Designing a nanobody against a fluoroacetyl-CoA-specific thioesterase-like protein

This site posed a problem of mixed chemistry. A β-strand offered polar backbone groups, the helical stretch beside it offered nonpolar side chains, and charged residues lay around both. A binder had to cover the nonpolar surface while finding a partner for any polar group it cut off from water.

The target was a fluoroacetyl-CoA-specific thioesterase-like domain-containing protein, possibly a single domain of it: MSLEIGTKATIDYKVLNKDLAANLQISKDDAFPEVFATARMVALMECSAAKMMLPLLKDGELSVGVEVNIKHLAPTLEGDTAISTATFVGMEGKLFKFEIEVVDSGGVIGNGTHTRAIVSNERLMNGAKKRVEK

The starting design was a nanobody (VHH): DVQLQESGGGLVQAGGSLRLSCAASGSISKFFEMGWWRQAPGKEREFVARIYVNGKKTLADSVKGRFTISIDSAENTLALQMNRLKPEDTAVYYCFASGAGSYWGQGTQVTVSS

Co-folded model of the target and the binder:
């Protein structure tokens, strides 16, 4: 089973309070506006690409992001729907390459490229533990 | 622009069967995925079953073994065969298709009486 170049998948996502930049503080001095956070738009973009890889995964496999290169072009308020459409554009070795566009009720809010790999979940989790073991 | 129309809902006794159908105004072969979601009163819409363009099917755990999803390419329809229905299956069932865009049907009521 394989993806055909040009295949598209779309996710419609309602922006919730938890998705606002104002709620993604890392330090106490962070102050961000009450609009859809860039990090959350990236998560949505990743999910739209990952959706296309779901039917290719064997038991015990997941996809993971390798590269994200995007622009966030317009702000979206809580309650609006962000719609992410990923297009499969080919392989780089074993890596799946995608172009992704996000729109809201006002038009395009972001776009970019994204690369994903298929991994064994067990091997990934074991490797992460080994990286920090003595 | 694609329109989806569900049919086959109704009232059925627990243990019974229903077959839902979803007709599409455009070719269903262009979608990456098609499926069924359902919404009971006061609850969020939840996934029921999905079929991908490569033929792979996924069903929610709550309906595995009871529901079967299929596509009839000649009739350009998506179907959901629902067997051994339970009162908990009572909901509005929505046809869904996704590809270059996302499309929802208007829903069909399924009511399972005890």
């Amino acid at each position: 089973m394989s993806l055909e170049i040009g295949t598209k998948a779309t996710i419609d996502y309602k922006v919730l309070n938890k998705d606002l930049a104002a709620n993604l503080q890392i330090s106490k001095d962070d102050a961000f506006p009450e609009v859809f956070a860039t990090a959350r738009m990236v998560a949505l973009m990743e999910c739209s690409a990952a959706k296309m890889m779901l039917p290719l995964l064997k038991d015990g496999e997941l996809s993971v992001g390798v590269e994200v290169n995007i622009k966030h072009l317009a702000p979206t308020l809580e309650g609006d729907t962000a719609i992410s459409t990923a297009t499969f554009v080919g392989m780089e070795g074993k890596l799946f390459k995608f172009e992704i566009e996000v729109v809201d009720s006002g038009g395009v809010i972001g776009n970019g490229t994204h690369t994903r790999a298929i991994v064994s979940n067990e091997r990934l989790m074991n490797g992460a533990k080994k990286r920090v073991e003595k | 622009d694609v329109q989806l129309q569900e049919s086959g809902g109704g009232l059925v006794q627990a243990g019974g069967s229903l077959r839902l159908s979803c007709a599409a105004s455009g070719s269903i072969s262009k979608f990456f995925e098609m499926g069924w979601w359902r919404q009971a009163p006061g609850k969020e819409r939840e996934f029921v079953a999905r079929i991908y363009v490569n033929g792979k099917k996924t069903l929610a755990d709550s309906v595995k073994g009871r529901f079967t999803i299929s596509i009839d390419s000649a009739e350009n329809t998506l179907a959901l065969q629902m067997n051994r229905l339970k009162p908990e299956d009572t909901a509005v069932y929505y046809c869904f298709a996704s590809g270059a865009g996302s499309y929802w049907g208007q829903g069909t009521q399924v009511t399972v009486s005890s």

Residues are numbered sequentially along each chain, without an antibody numbering scheme. All structures and outcomes here were computed predictions, and none was tested by experiment.

At the start, the binder's F32 in CDR1 lay against target T7 and A9 on the strand and K51, M52 and P55 in the helical stretch, while its E33 formed a salt bridge with target K51. In CDR2, Y52 and K56 rested on target P55, K56 also hydrogen-bonded to the backbone of target L57, and N54 touched target M1. In CDR3, S98 and G99 hydrogen-bonded to target T10. Each mutant was made from the incumbent, the best design up to that point, and compared with it.

Mutant 1. G99→A added a methyl group to the CDR3 glycine whose backbone hydrogen-bonded to target T10. Computed binding went down sharply, and the starting design remained the incumbent. The mutant could not be placed on the target with confidence. Since alanine has the same backbone bonding groups, the likely trouble was a lack of room or a loop shape that only glycine adopts easily.

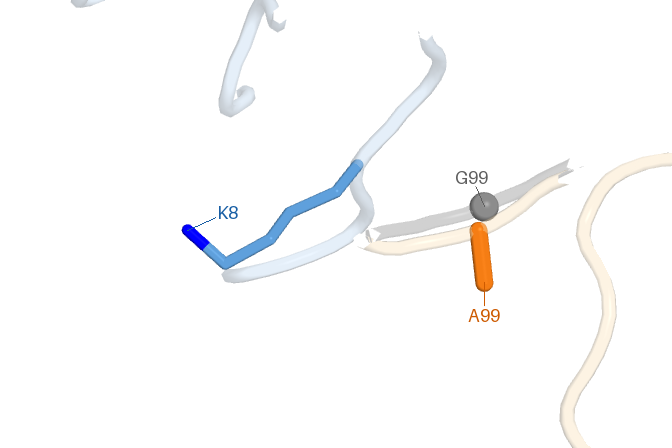
G99→A near target K8, with the old side chain in gray, the new one in orange and target residues in blue. Throughout, dashed lines are the polar contacts of just the one model drawn; a bond that most other predictions lack is treated as absent in the text.

Mutant 2. F32→L + E33→K + F96→Q changed the CDR1 ring that spanned the target's strand and helix, the acid paired with target K51, and a CDR3 residue with no lasting target contact. The mutant was predicted to bind far worse and was dropped. No reliable binding arrangement emerged. Leucine may have covered too little of the nonpolar patch, and the new lysine may have repelled target K51, but the three effects could not be separated.

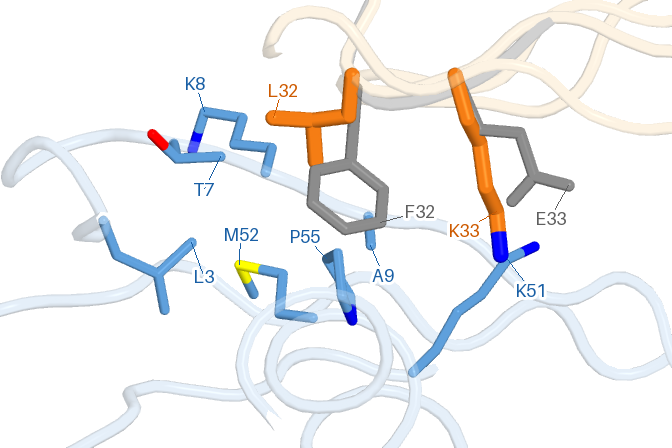
F32→L + E33→K laid onto the earlier design's pose, with target T7, A9, K51, M52 and P55.

Mutant 3. S102→N lengthened a CDR3 side chain that only grazed target T10 and D12. The substitution was predicted to be advantageous, and this mutant became the incumbent. N102 packed against both residues and hydrogen-bonded to the backbone of target T10, while binder S98 gained a hydrogen bond to target K51. The amide probably reached a backbone group that serine was too short to use.

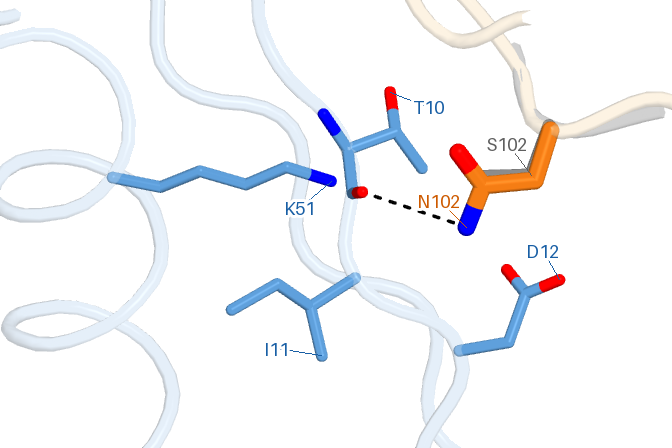
S102→N with target T10, I11, D12 and K51.

Mutant 4. F31→L + V53→Q + S98→D altered one position in each CDR. F31 and V53 had no persistent target contact, and S98 hydrogen-bonded to target K51. The mutant was predicted to bind more tightly, so all three substitutions were carried forward. D98 formed a salt bridge with target K51, packed on A9 and hydrogen-bonded to the T10 backbone. Q53 hydrogen-bonded to target T7 and the E4 backbone, whereas L31 only brushed T7. Binder K30 gained a salt bridge with target E4 and a hydrogen bond to the I5 backbone. Meanwhile, binder E33 lost its salt bridge, and N102 lost its bond to target T10 and its packing on D12. The new polar contacts plausibly outweighed these losses, though no single substitution could be credited.

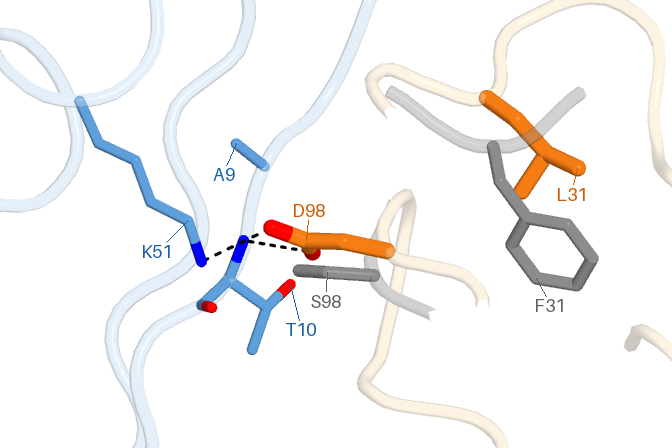
S98→D + F31→L with target A9, T10 and K51.

Mutant 5. K30→T + T58→N + G101→R replaced the CDR1 lysine that bonded to target E4 and I5 and packed on G6, a CDR2 residue without steady contact, and a CDR3 glycine whose backbone bonded to target T10. Computed binding stayed about level, and mutant 4 remained the incumbent. T30 made a backbone-to-backbone hydrogen bond with target K8, N58 found no partner, and R101 scarcely touched target T10. Binder N54 gained a hydrogen bond to the backbone of target P55. The new bonds may have roughly repaid those given up.

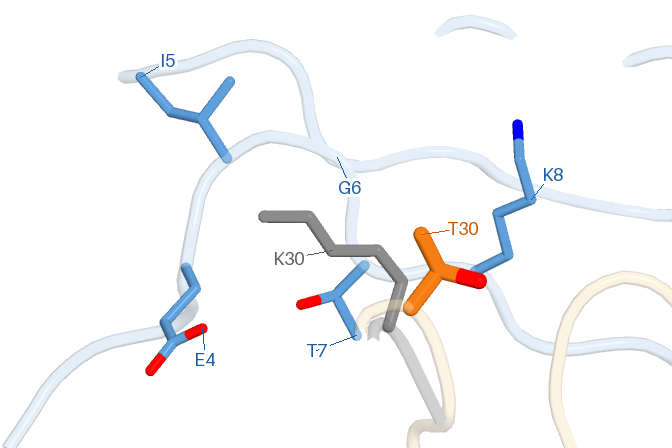
K30→T with the target stretch from E4 to K8.

Mutant 6. S29→R + Y52→F + G101→L changed a CDR1 serine that grazed target E4, the CDR2 tyrosine resting on target P55, and the glycine bonded to target T10. This combination was predicted to bind more weakly and was not kept. R29 formed no steady contact, despite the acid nearby. F52 packed on target L54 and P55, L101 only skimmed T10, and binder K56 regained its bond to the target L57 backbone. However, binder K30 lost its bonds to target E4 and I5, and Q53 lost its bond to E4. The added packing apparently did not make up for the missing polar contacts.

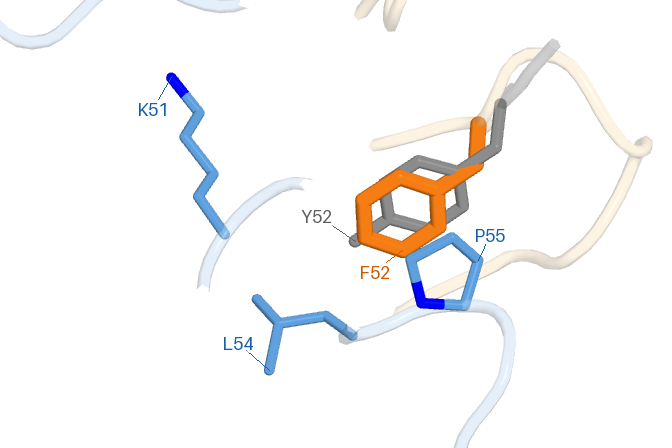
Y52→F with target K51, L54 and P55.

Mutant 7. G99→E put an acidic side chain on the CDR3 glycine that bonded through its backbone to target T10. It was predicted to be severely damaging, leaving the incumbent unchanged. E99 held no steady contact. Binder A100 now packed on target K8, but K30 lost its bond to target I5, and Q53 lost its bond to target E4 and its packing on T7. Together with mutant 1, this suggested that a side chain at position 99 disturbed the fit along the strand, with effects reaching the other loops.

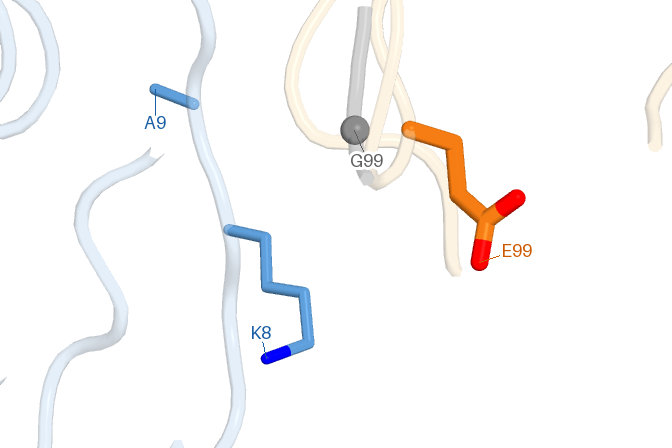
G99→E with target K8 and A9.

Mutant 8. F32→L + G99→V + A100→V exchanged the ring bridging strand and helix, along with two small CDR3 residues whose backbones bonded to target T10. Computed binding fell steeply, and the mutant was set aside. Its position on the target was uncertain. Branched side chains probably crowded the close approach to the strand. Because changing G99 alone had already been so costly, little could be learned about the other two positions.

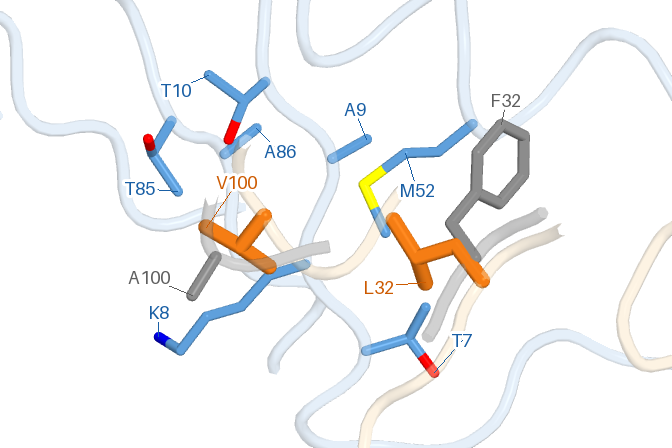
F32→L + A100→V laid onto the earlier design's pose, with target T7, K8, A9, T10, M52 and T85.

Mutant 9. L31→R + Y52→F + Q53→F replaced a leucine that brushed target T7, the tyrosine on target P55, and the glutamine bonded to target E4 and T7. The mutant was predicted to bind worse, so the incumbent stood. R31 made no lasting contact, F52 stayed on target P55, and F53 packed on target S2, L3 and P55. Binder E33 recovered its salt bridge with target K51, N54 bonded to the target P55 backbone, and D98 packed on target T10. Against this, binder K30 lost its bonds to target E4 and I5, and G99 lost its bond to target T10. The binder seemed to have shifted, gaining contact on the helix side at the expense of hydrogen bonds along the strand.

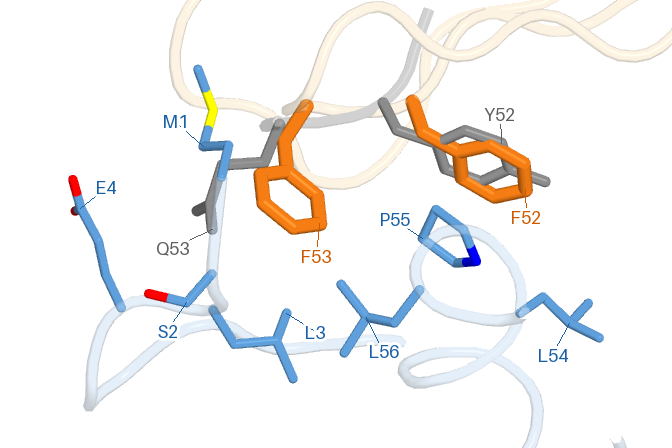
Q53→F + Y52→F with target S2, L3, E4, L54 and P55.

Mutant 10. K30→M removed the charge from the CDR1 side chain that paired with target E4, bonded to the I5 backbone and lay on G6. Predicted binding was much weaker, and the substitution was rejected. The model gave no dependable placement. Methionine is close to lysine in length but lacks its amino group, so the lost polar contacts were the likely cause. Threonine in mutant 5 had also given them up, but had gained a backbone bond to target K8.

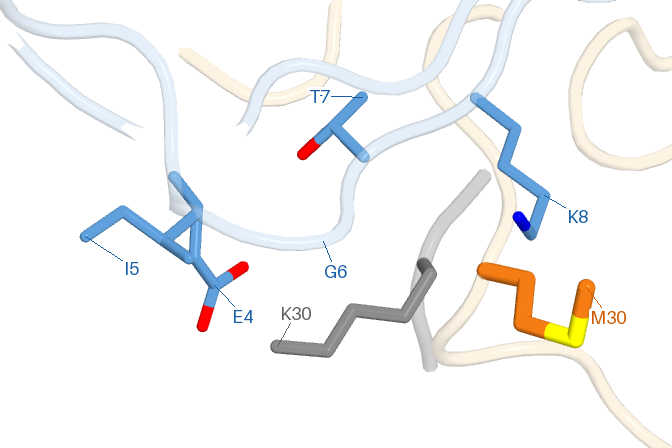
K30→M laid onto the earlier design's pose, with target E4 through K8.

Mutant 11. K30→L + Y52→F + N54→Q changed the same lysine, the tyrosine on target P55, and a CDR2 asparagine in faint contact with target M1, S2, P55 and L56. The set was predicted to be highly damaging and went no further. No trustworthy complex was obtained. Leucine, like methionine, could not supply the lysine's polar bonds, which may have been enough to explain the result, although the CDR2 substitutions could have contributed.

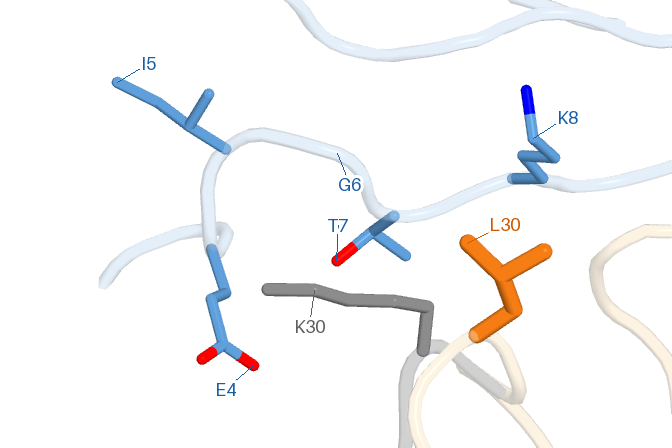
K30→L laid onto the earlier design's pose, with target E4 through K8.

Mutant 12. K30→L + D98→L + G99→H replaced the binder's salt-bridge partners for target E4 and K51, plus the glycine bonded to target T10. The mutant was predicted to bind far more weakly and was discarded. Its orientation on the target was unresolved. Losing both charge pairs and adding a ring at position 99 were each plausible causes, so the importance of D98 itself remained untested.

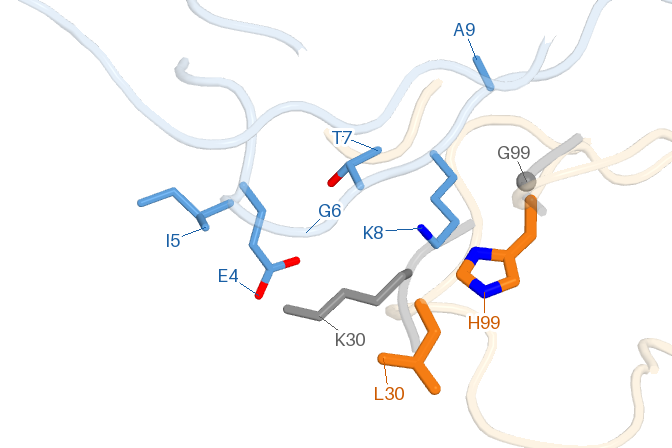
K30→L + G99→H laid onto the earlier design's pose, with target E4 through A9.

Mutant 13. F32→N + E33→Q + Q53→R altered the ring across the nonpolar patch, an acid now only glancing off target K51, and the glutamine bonded to target E4 and T7. Computed binding went down a long way, and mutant 4 stayed the incumbent. Its contacts could not be read with confidence. A small polar amide was probably a poor cover for target A9, M52 and P55, and arginine may not have fitted where glutamine had. Neither idea was tested alone.

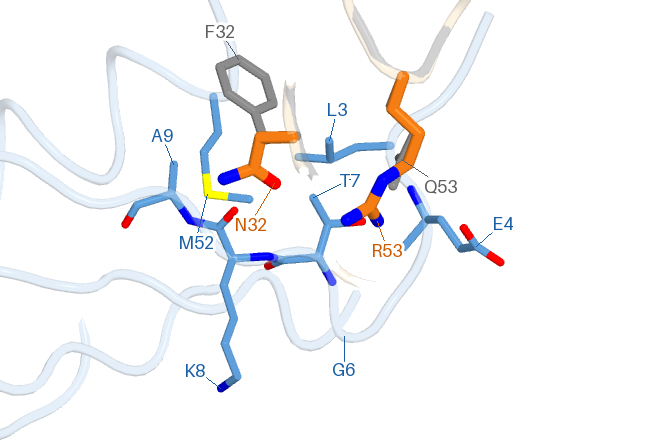
F32→N + Q53→R laid onto the earlier design's pose, with target E4, T7, A9 and M52.

Mutant 14. K30→Y substituted an aromatic side chain for the lysine that engaged target E4, I5 and G6. This mutant was predicted to bind much worse and was not retained. It settled into no convincing position. Tyrosine can donate a hydrogen bond, but its rigid, uncharged ring presumably could neither reproduce the lysine's contacts nor sit close to the strand as threonine had.

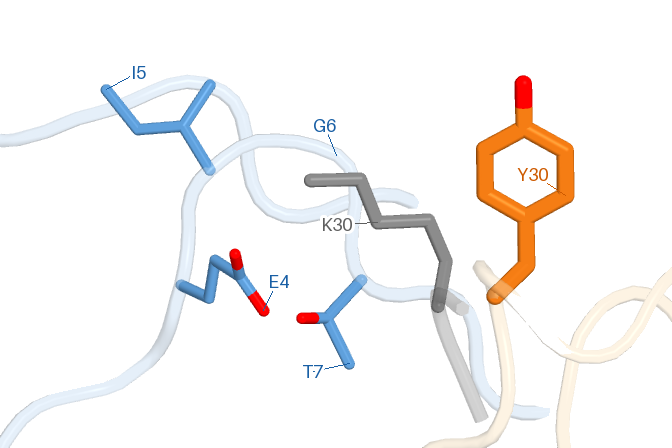
K30→Y laid onto the earlier design's pose, with target E4, I5, G6 and T7.

Mutant 15. K30→T + E33→M + G101→R changed the lysine paired with target E4, the acid that barely reached target K51, and the glycine bonded to target T10. Computed binding went up, and the mutant became the incumbent with all three substitutions. T30 packed on target G6 and made the backbone-to-backbone bond with K8. M33 had no steady contact, R101 lightly touched target T10, and binder N54 bonded to the target P55 backbone. This mutant differed from mutant 5 only in having M33 and retaining T58, so one or both of those choices mattered. Removing an underused acid near binder D98 may have helped, but the contacts did not explain the gain.

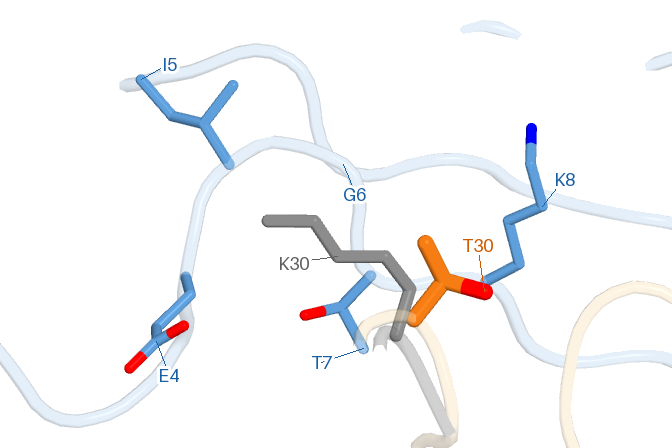
K30→T with the target stretch from E4 to K8.

Mutant 16. T30→S + A100→S + R101→I changed the threonine that lay on target G6 and bonded to K8, the alanine whose backbone bonded to target T10, and the arginine that grazed T10. The mutant was predicted to bind far worse, and the incumbent was kept. S30 only brushed target T7, having lost the G6 packing and the K8 bond. S100 kept its backbone bond, and I101 touched target T10 as lightly as arginine had. The visible loss was at position 30, suggesting that threonine's methyl group helped seat CDR1, though the CDR3 substitutions could not be cleared.

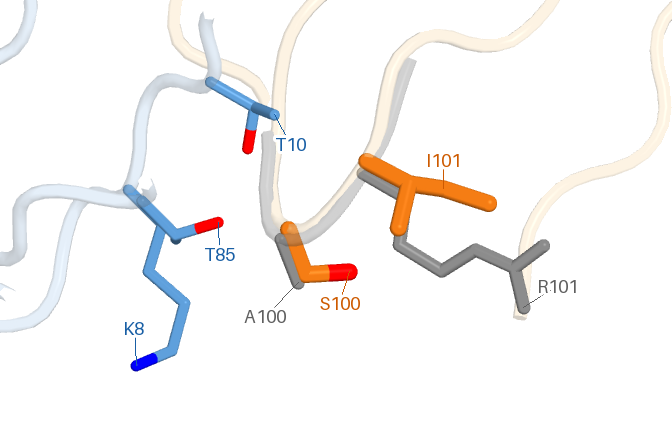
A100→S + R101→I with target K8, T10 and T85.

The best design overall was mutant 15, which carried K30→T + F31→L + E33→M + V53→Q + S98→D + G101→R + S102→N. It was predicted to bind far better than the starting design, and its interface was modelled with confidence.

Its sequence was: DVQLQESGGGLVQAGGSLRLSCAASGSISTLFMMGWWRQAPGKEREFVARIYQNGKKTLADSVKGRFTISIDSAENTLALQMNRLKPEDTAVYYCFADGARNYWGQGTQVTVSS

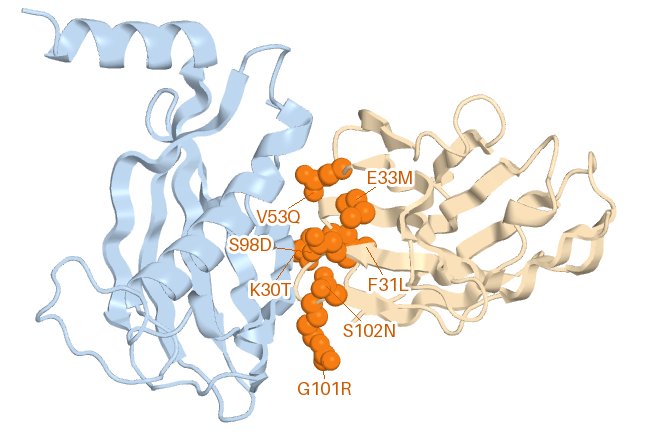
The whole final complex, with the target in pale blue, the binder in pale orange and side chains that differ from the start as orange spheres.

For this target, the predictions favored a binder that followed the strand closely with hydrogen bonds while covering the adjacent helical patch. The clearest preference was for glycine at binder position 99, which bonded through its backbone to target T10, as did the neighboring A100. Position 30 suited threonine, packed on target G6 and backbone-bonded to K8, or lysine, paired with target E4. Aspartate at 98 met target K51 and the T10 backbone, and glutamine at 53 met target E4 and T7, although these two arrived together. Asparagine at 102 was favored over serine, even though its hydrogen bond did not persist. On the helix side, the favored design had F32 across target T7, A9, K51, M52 and P55, with Y52 and K56 resting on P55 and N54 bonded to its backbone.

The predictions argued against any side chain at position 99 and against large uncharged residues at position 30. Replacing F32 or removing the hydroxyl of Y52 always accompanied weaker computed binding, though only in combination with other substitutions. Extra nonpolar packing was not favored where it came at the cost of hydrogen bonds to the target's strand and the loop leading into it.